# Substitutions in a nanobody designed against 8-oxo-dGTP diphosphatase

Target, 8-oxo-dGTP diphosphatase from Oscillospiraceae: MCSVSAAILYQHQKLLIGQRKAGDSCPLLWEFPGGKQESNETAERCVVRECREELGIVVKPLSVCYRTVYAYPDRTVRLIFFFVKKVCGKEQTYVHNKLLWVPPDKLKQYSFCPANHELIYKLSHTSLDIFEKIFGD

Starting nanobody, numbered sequentially along the chain: QVQLQESGGGLVQAGGSLRLSCAASGYTFSLFDMGWYRQAPGKEREFVAAIHFGGITTYADSVKGRFTISRDNAKNTVYLQMNSLKPEDTAVYYCAAARSFSRGMDYWGQGTQVTVSS

Backbone model:
């Protein structure tokens, strides 16, 4: 069993997604940036650390967007997706092939890792007004 | 332990077709993300195609529309159907597999040579 934290970043009516590198699992599929929780690390600290490591940015967690448990053949993964606000920095492709800012209603145009499919449905059917309230823009 | 063995390589004329196979042992092949990579002499290994354990496929731009990855769960085998072959497809083709959330592939086959003559 492992736990993963991932970040939902929202700016200018768009969400940040990253394309996984061709050499990784889920090659060239899209994801929300994130990674495995370390020992004695809270899920909130994990998502902050992963944003720094993978994107080179500082974020502040706002709230939990979505939780799920996904059964991979080799292990079960607990996933927590946080709405996070960028505090500073410009996102970099340290671990991704590409990064894109995508309007929520266009997320379905991208192929995501299967563990994200329910989240993509939720986000693509969420009005911009709700995102604006969450992020206080 | 997972082992991967490629077969089906050979010499083919440009415009021809070839089907590669990758037999997996140790797990059902539906348990891993599996892919095909290739390496031409003097070049870095590059991605060709992948099939996720959930069935989603991805392809390098250079092979889209010409190559098709598929799998046969009963035989623990992943296939790469290569159509409309070009001389630039000449390479050693490797089968690879990854565990969930891996950065990089965890298992590699020994490779099979594909040579496309003009």
């Amino acid at each position: 069993m492992c736990s993963v934290s991932a970040a939902i970043l929202y700016q200018h009516q768009k969400l940040l997604i990253g394309q996984r590198k061709a050499g990784d699992s889920c090659p060239l599929l899209w994801e929300f940036p994130g990674g495995k929780q370390e020992s004695n690390e809270t899920a909130e600290r994990c998502v902050v650390r992963e944003c720094r490591e993978e994107l080179g940015i500082v974020v502040k967690p706002l709230s939990v967007c979505y939780r799920t448990v996904y059964a991979y053949p080799d292990r079960t993964v607990r996933l927590i997706f946080f709405f996070v606000k960028k505090v500073c920095g410009k996102e970099q492709t340290y671990v991704h092939n590409k990064l894109l800012w995508v309007p929520p209603d266009k997320l379905k145009q991208y192929s995501f890792c299967p563990a994200n499919h329910e989240l993509i449905y939720k986000l693509s059917h969420t009005s911009l007004d709700i995102f604006e309230k969450i992020f206080g823009d | 332990q997972v082992q991967l063995q490629e077969s089906g390589g050979g010499l083919v004329q440009a415009g021809g077709s070839l089907r590669l196979s990758c037999a997996a042992s140790g797990y059902t092949f539906s348990l891993f993300d599996m892919g095909w990579y290739r390496q031409a002499p003097g070049k870095e290994r590059e991605f060709v195609a992948a099939i996720h354990f959930g069935g989603i496929t991805t392809y390098a731009d250079s092979v889209k529309g010409r190559f098709t990855i598929s799998r046969d769960n009963a035989k623990n085998t992943v296939y790469l159907q290569m159509n409309s072959l070009k001389p630039e497809d000449t390479a050693v083709y490797y089968c690879a597999a990854a565990r969930s959330f891996s950065r990089g592939m965890d298992y590699w086959g020994q490779g099979t040579q594909v040579t496309v003559s003009s």

Every structure and effect on binding described here is computed, not measured.

## 1. Positions 33, 59 and 103

Gain, loss or no change from binder substitutions Asp33 to Arg, Tyr59 to Trp and Arg103 to Glu? A large predicted loss. In the starting design, CDR1's Asp33 hydrogen-bonds to the backbone of target Cys26, while CDR2's Tyr59 only grazes the target. CDR3's Arg103 forms salt bridges with target Asp24, Glu31 and Glu54, acids that would probably repel glutamate. The candidate has no reliable pose, and no single substitution can be blamed.

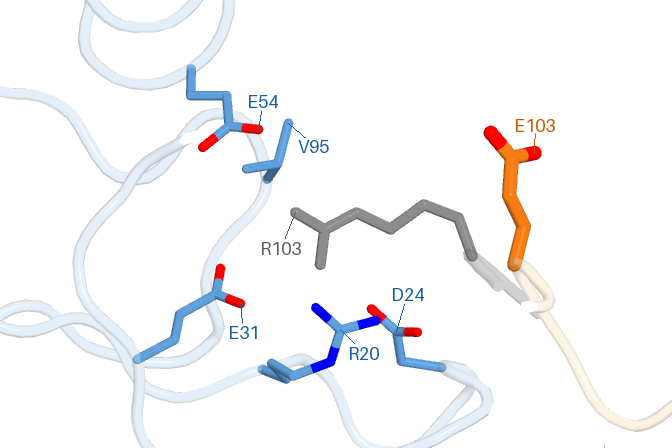
Arg103 to Glu near target Asp24, Glu31 and Glu54, with the old side chain gray, the new one orange and target residues blue. Only one of the repeated predictions is pictured each time, with dashes for its possible hydrogen bonds; the description keeps to bonds found in a majority of the models.

## 2. Positions 31 and 53

Should we worry that Leu31 to Phe and Phe53 to Trp might wreck binding? Yes, it is predicted to worsen sharply. In the parent sequence, the best design so far, both residues lie against target Pro73, and Phe53 also meets target Tyr70 and Tyr72. Two larger rings may crowd this patch, though the candidate's placement is too uncertain to tell.

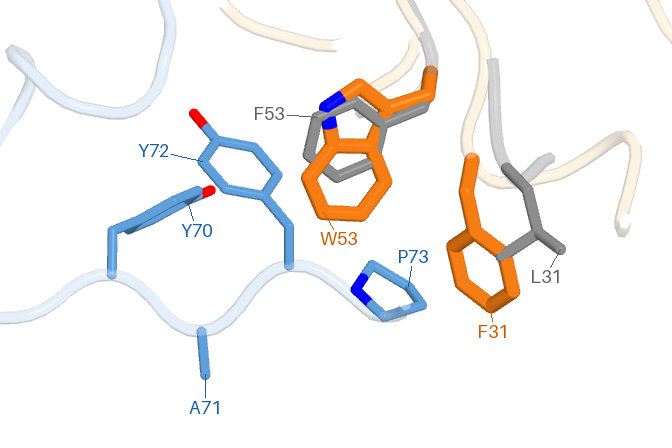
Phe53 to Trp and Leu31 to Phe near target Tyr70, Tyr72 and Pro73.

## 3. Positions 33 and 102

How do Asp33 to Gly and Ser102 to Pro rate as modifications? Harmful to predicted binding, most likely, with no trustworthy pose. Glycine has no side chain to bond with target Cys26. The backbone of binder Ser102 hydrogen-bonds to target Arg20 and Ser25, an arrangement that proline, rigid and lacking an amide hydrogen, could upset.

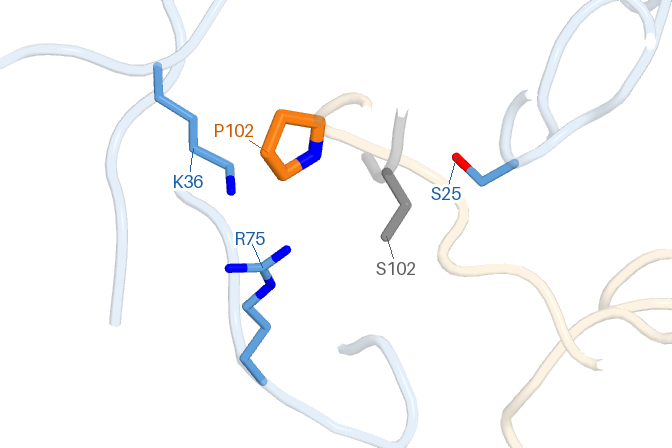
Ser102 to Pro, laid onto the parent's pose, near target Ser25, Lys36 and Arg75.

## 4. Positions 56 and 103

Would Ile56 to Val and Arg103 to Lys disrupt binding? Yes, severe disruption is predicted, and the binder cannot be placed with confidence. Ile56 in CDR2 rests on target Leu29 and Pro114, which the shorter valine may struggle to reach. Lysine keeps the positive charge at 103 but lacks arginine's broad guanidinium group.

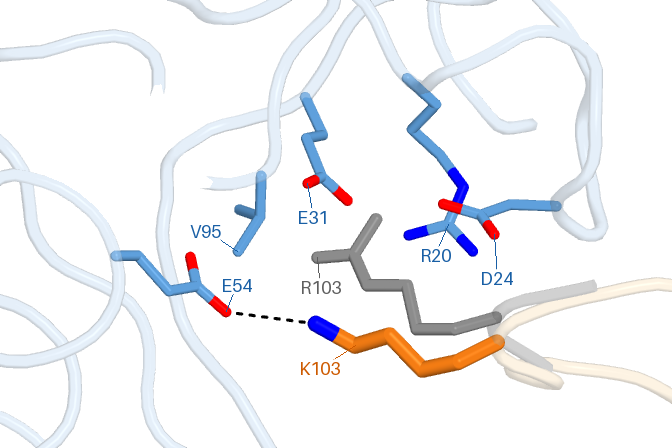
Arg103 to Lys near target Asp24, Glu31 and Glu54.

## 5. Position 100

Is this binder improved by Ser100 to Lys? It appears not; predicted binding worsens and the pose becomes uncertain. CDR3's Ser100 sits against target Tyr72 and hydrogen-bonds to target Asp74 and Arg75. Lysine probably sacrifices the hydroxyl's short-range bonds while bringing a positive charge near that arginine.

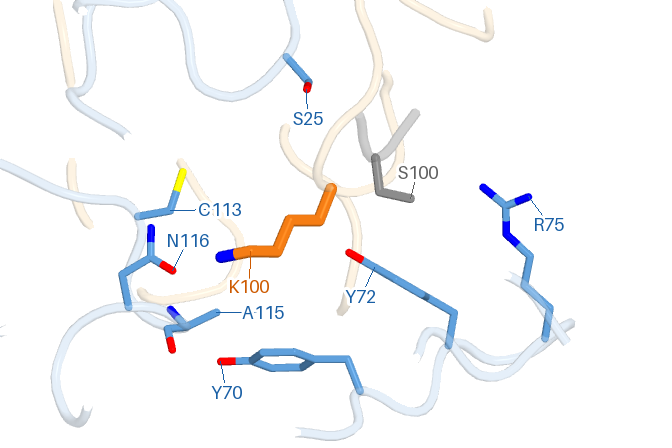
Ser100 to Lys near target Tyr70, Tyr72 and Arg75.

## 6. Positions 53, 99 and 102

With Phe53 to Ile, Arg99 to Asn and Ser102 to Ile, which way does predicted binding move? Steeply downward, leaving no dependable pose. Binder Arg99 has little contact to lose. However, the ring at 53 no longer exists to cover target Tyr70, Tyr72 and Pro73, and a branched side chain at 102 might distort the backbone that bonds to target Ser25.

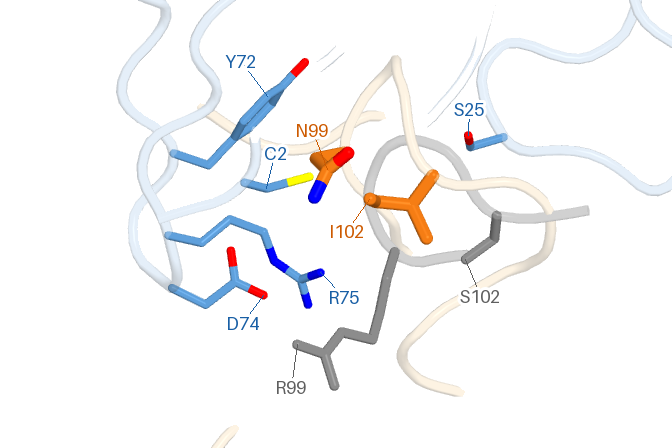
Ser102 to Ile and Arg99 to Asn near target Ser25, Asp74 and Arg75.

## 7. Position 103

Gain, loss or no change from Arg103 to Lys alone? A predicted loss, again without a reliable pose. Positive charge is evidently not enough: arginine's several hydrogen-bond donors probably span target Asp24, Glu31 and Glu54 better than one amino group can. The drop is smaller than in candidate 4, suggesting that Ile56 to Val adds a cost there.

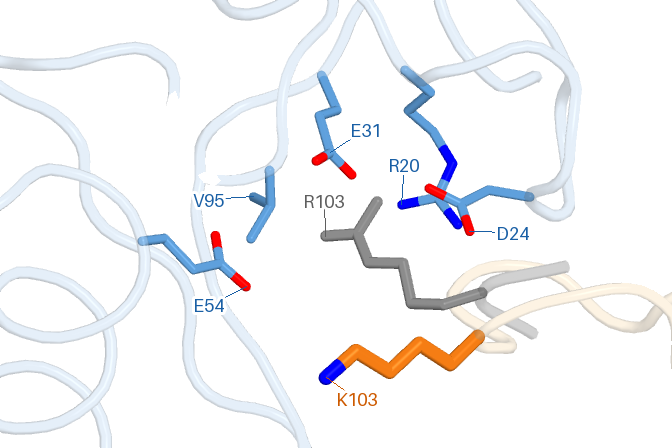
Arg103 to Lys near target Arg20, Asp24, Glu31 and Glu54.

## 8. Positions 100 and 103

Is there reason to fear that Ser100 to Thr and Arg103 to Trp spoil binding? Yes, the prediction is far worse, with no convincing pose. Threonine keeps a hydroxyl but adds a methyl where serine meets target Tyr72, Asp74 and Arg75. Tryptophan is bulky and uncharged, so it cannot replace the salt bridges to the target's acids.

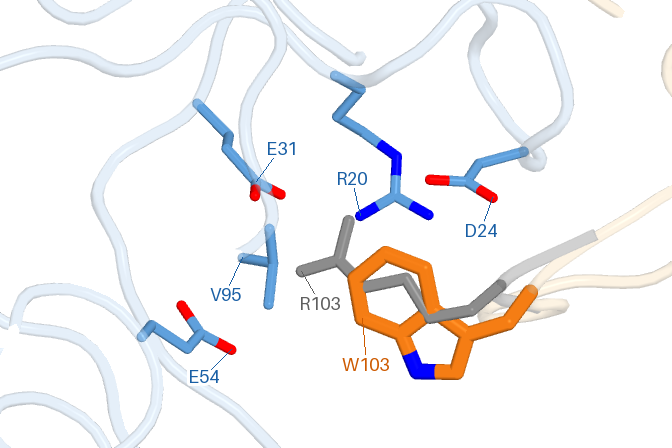
Arg103 to Trp near target Asp24, Glu31, Glu54 and Val95.

## 9. Positions 30, 102 and 103

How should we rate Ser30 to Leu, Ser102 to Arg and Arg103 to Lys? Probably harmful, according to the prediction, and the pose is unresolved. Binder Ser30 merely brushes target Pro73, while Ser102 bonds through its backbone to target Arg20 and Ser25. Lysine at 103 is already unfavorable alone, and a neighboring arginine does not appear to rescue it.

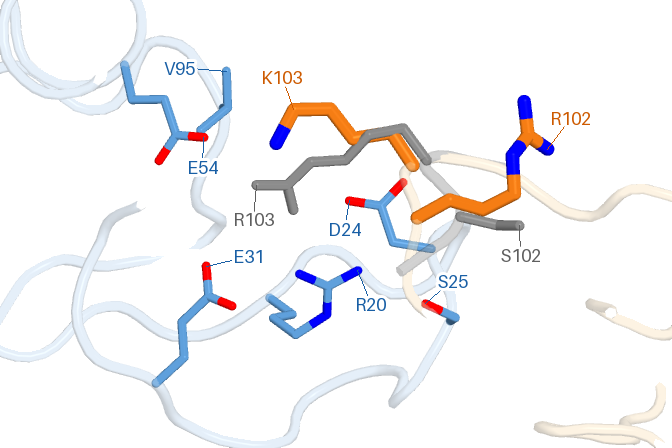
Arg103 to Lys and Ser102 to Arg near target Arg20, Asp24, Ser25 and Glu31.

## 10. Position 98

Would Ala98 to Gln disturb binding to the target? Yes, badly, in the model, which finds no secure placement. Ala98, near the base of CDR3, sets its methyl against target Ser25. Several neighboring binder residues grip the same target loop, so there is probably little room for glutamine.

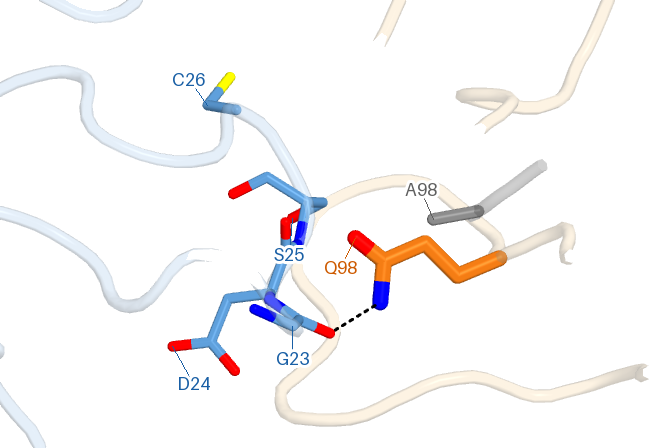
Ala98 to Gln near target Gly23, Asp24, Ser25 and Cys26.

## 11. Positions 98, 102 and 103

Do Ala98 to Ser, Ser102 to Asp and Arg103 to Ser improve the binder? It appears not; predicted binding falls heavily and no clear pose emerges. The methyl facing target Ser25 becomes polar, and the salt bridges from 103 can no longer form. Aspartate also adds negative charge near an acidic part of the target, which may compound the loss.

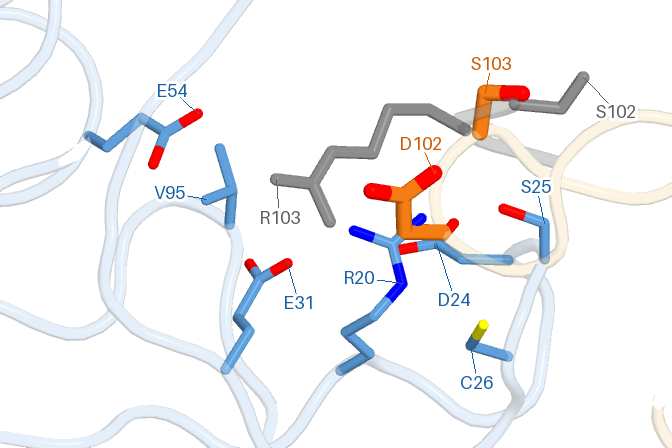
Arg103 to Ser and Ser102 to Asp, laid onto the parent's pose, near target Asp24, Ser25, Glu31 and Glu54.

## 12. Positions 53, 58 and 103

In which direction do Phe53 to Ile, Thr58 to Val and Arg103 to Ser shift predicted binding? Downward, with the pose in doubt. Valine resembles CDR2's Thr58 in shape but lacks the hydroxyl that bonds to the backbone of target Pro27. The binder also gives up its ring at 53 and its salt bridges at 103, so the causes cannot be separated.

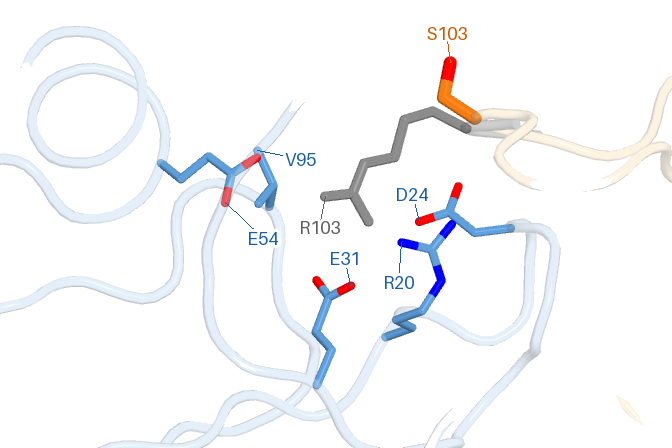
Arg103 to Ser near target Asp24, Glu31 and Glu54.

## 13. Positions 32 and 53

Gain, loss or no change from Phe32 to Glu and Phe53 to Tyr? A large predicted gain. CDR1's Phe32 has no steady target contact, whereas Glu32 lies against target Tyr72 and Pro73. Tyr53 keeps Pro73 but lets go of target Tyr70 and Tyr72, and binder Leu31 leaves Pro73.

Elsewhere, binder Asp33 gains packing on target Ser25 and Pro27, and binder Phe101 reaches target Lys36. The loops may be settling into a better fit, although neither substitution can claim the credit alone. This candidate becomes the parent sequence.

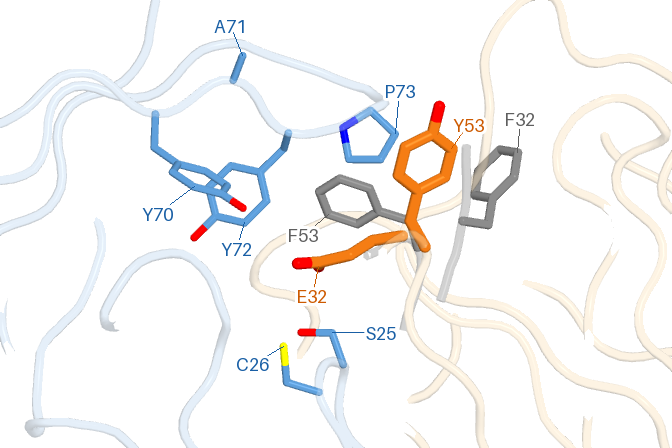
Phe53 to Tyr and Phe32 to Glu near target Tyr70, Tyr72 and Pro73.

## 14. Positions 30 and 103

Should we worry about Ser30 to Asn and Arg103 to Pro? Yes, binding is predicted to deteriorate greatly, with no credible pose. Ser30 only skims target Pro73 and Asp74. Proline is the likelier problem, since it removes the charge facing the target's acids and constrains the CDR3 backbone.

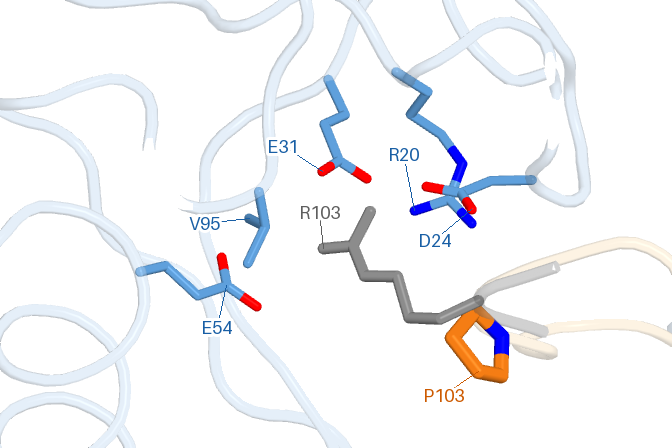
Arg103 to Pro, laid onto the parent's pose, near target Asp24, Glu31 and Glu54.

## 15. Positions 29, 30 and 52

How do Phe29 to Ile, Ser30 to Asn and His52 to Phe rate? Very harmful to predicted binding, most likely. In CDR1, Ile29 loses phenylalanine's contact with target Asp74, which Asn30 only grazes. In CDR2, Phe52 trades histidine's contact with target Pro114 for target Cys26, Pro27 and Leu29.

Binder Asp33 also loses its packing on target Pro27, and binder Phe101 its contact with target Lys36. The new ring may displace neighboring contacts, but its effect is not isolated.

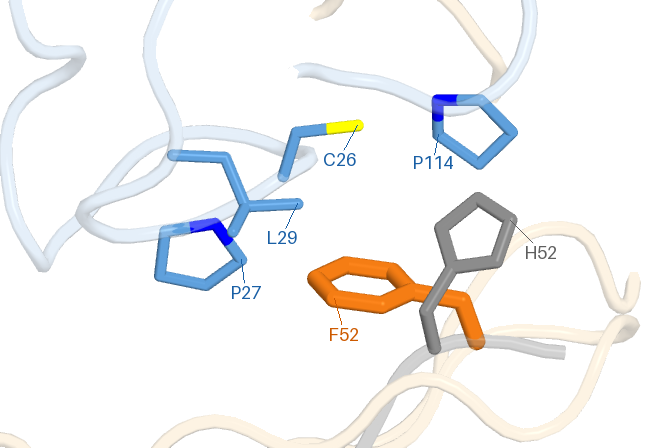
His52 to Phe near target Cys26, Pro27, Leu29 and Pro114.

## 16. Positions 33, 54 and 101

Would Asp33 to Thr, Gly54 to Val and Phe101 to Tyr disrupt binding? No, they are predicted to enhance it. Thr33 preserves the bond to the backbone of target Cys26 and the packing on target Ser25 and Pro27, without a charge. Val54 in CDR2 rests on target Pro114, where glycine makes no steady contact.

Tyr101 keeps target Val4, Lys36 and Val77 while exchanging target Tyr72 for Leu79, and binder Glu32 gains a hydrogen bond to that Tyr72. The added nonpolar contact at 54 plausibly helps, but the gain belongs to the set. All three carry forward into the parent sequence.

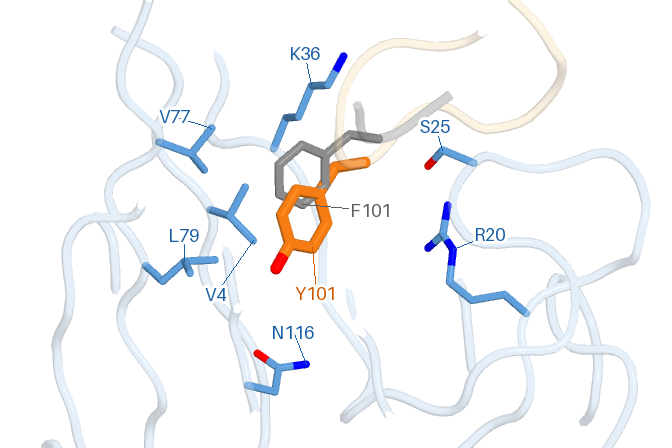
Phe101 to Tyr near target Val4, Lys36, Val77 and Leu79.

## 17. Position 101

Is the binder improved by Tyr101 to Met? It appears so, in the prediction. Methionine keeps the contact with target Val4 and the backbone bond to target Ser25, but moves from target Lys36, Val77 and Leu79 to Tyr72 and Arg75.

Binder Ser100 gains hydrogen bonds to target Asp74, while binder Glu32 loses its bond to target Tyr72 and gains packing on Pro73. A flexible nonpolar chain may let CDR3 sit more comfortably than the tyrosine ring does. This candidate is the new parent sequence.

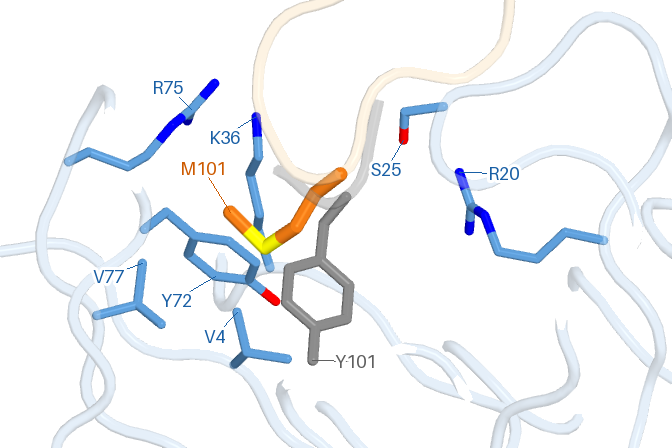
Tyr101 to Met near target Val4, Ser25, Tyr72 and Arg75.

## 18. Positions 53 and 103

With Tyr53 to Thr and Arg103 to Asp, which way does predicted binding go? Sharply downward. Thr53 loses contact with target Pro73. Asp103 forms none of arginine's salt bridges and only brushes the target, probably because it is both short and repelled by the acids.

Binder Thr33 shifts its backbone partner from target Cys26 to Ser25 and leaves Pro27, and binder Glu32 leaves target Pro73. New contacts from binder Ser30 to target Asp74 and binder Met101 to target Lys36 do not appear to compensate.

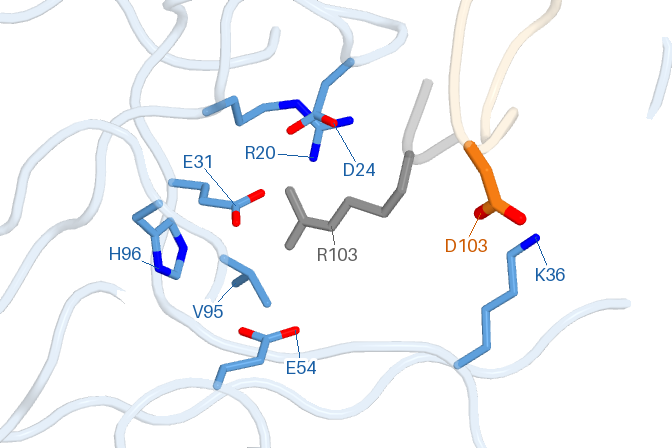
Arg103 to Asp near target Asp24, Glu31, Lys36 and Glu54.

## What the target wants

Candidate 17 is the best overall, with a confidently modelled interface and far better predicted binding than the start. It carries Phe32 to Glu, Asp33 to Thr, Phe53 to Tyr, Gly54 to Val and Phe101 to Met.

Final sequence: QVQLQESGGGLVQAGGSLRLSCAASGYTFSLETMGWYRQAPGKEREFVAAIHYVGITTYADSVKGRFTISRDNAKNTVYLQMNSLKPEDTAVYYCAAARSMSRGMDYWGQGTQVTVSS

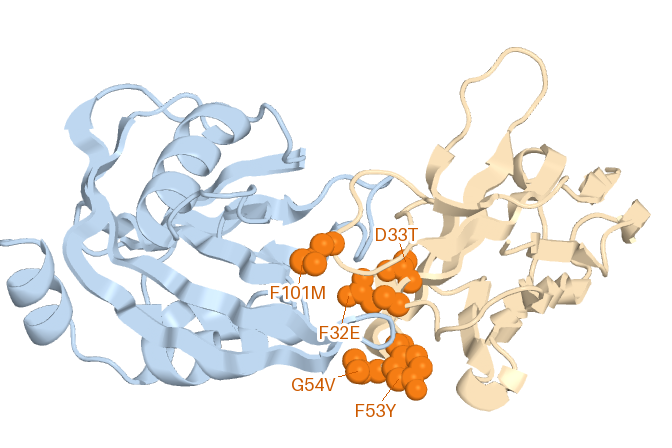
The final complex, with the target pale blue, the binder pale orange and side chains that differ from the start as orange spheres.

The predictions favor arginine at binder position 103, facing target Asp24, Glu31 and Glu54. Every candidate replacing it fares worse, even with lysine alone. Nearby, they favor small Ala98, hydrogen-bonding Ser100 and flexible, nonpolar Met101, with Ser102, Gly104 and Met105 holding the target's Gly23 to Ser25 stretch through backbone bonds.

With less certainty, because these substitutions come in groups, they favor Glu32 and aromatic Tyr53 at target Pro73, a short hydrogen-bonding Thr33 at target Cys26, and nonpolar Val54 beside His52 and Ile56 at target Pro114. Binder Phe29, Thr58 and the framework residues Tyr37 and Phe47 supply further contacts.

The predictions argue against long side chains at 98 or 100 and any tested replacement of Arg103, and, more tentatively, against replacing Ser102 or losing the ring at 53.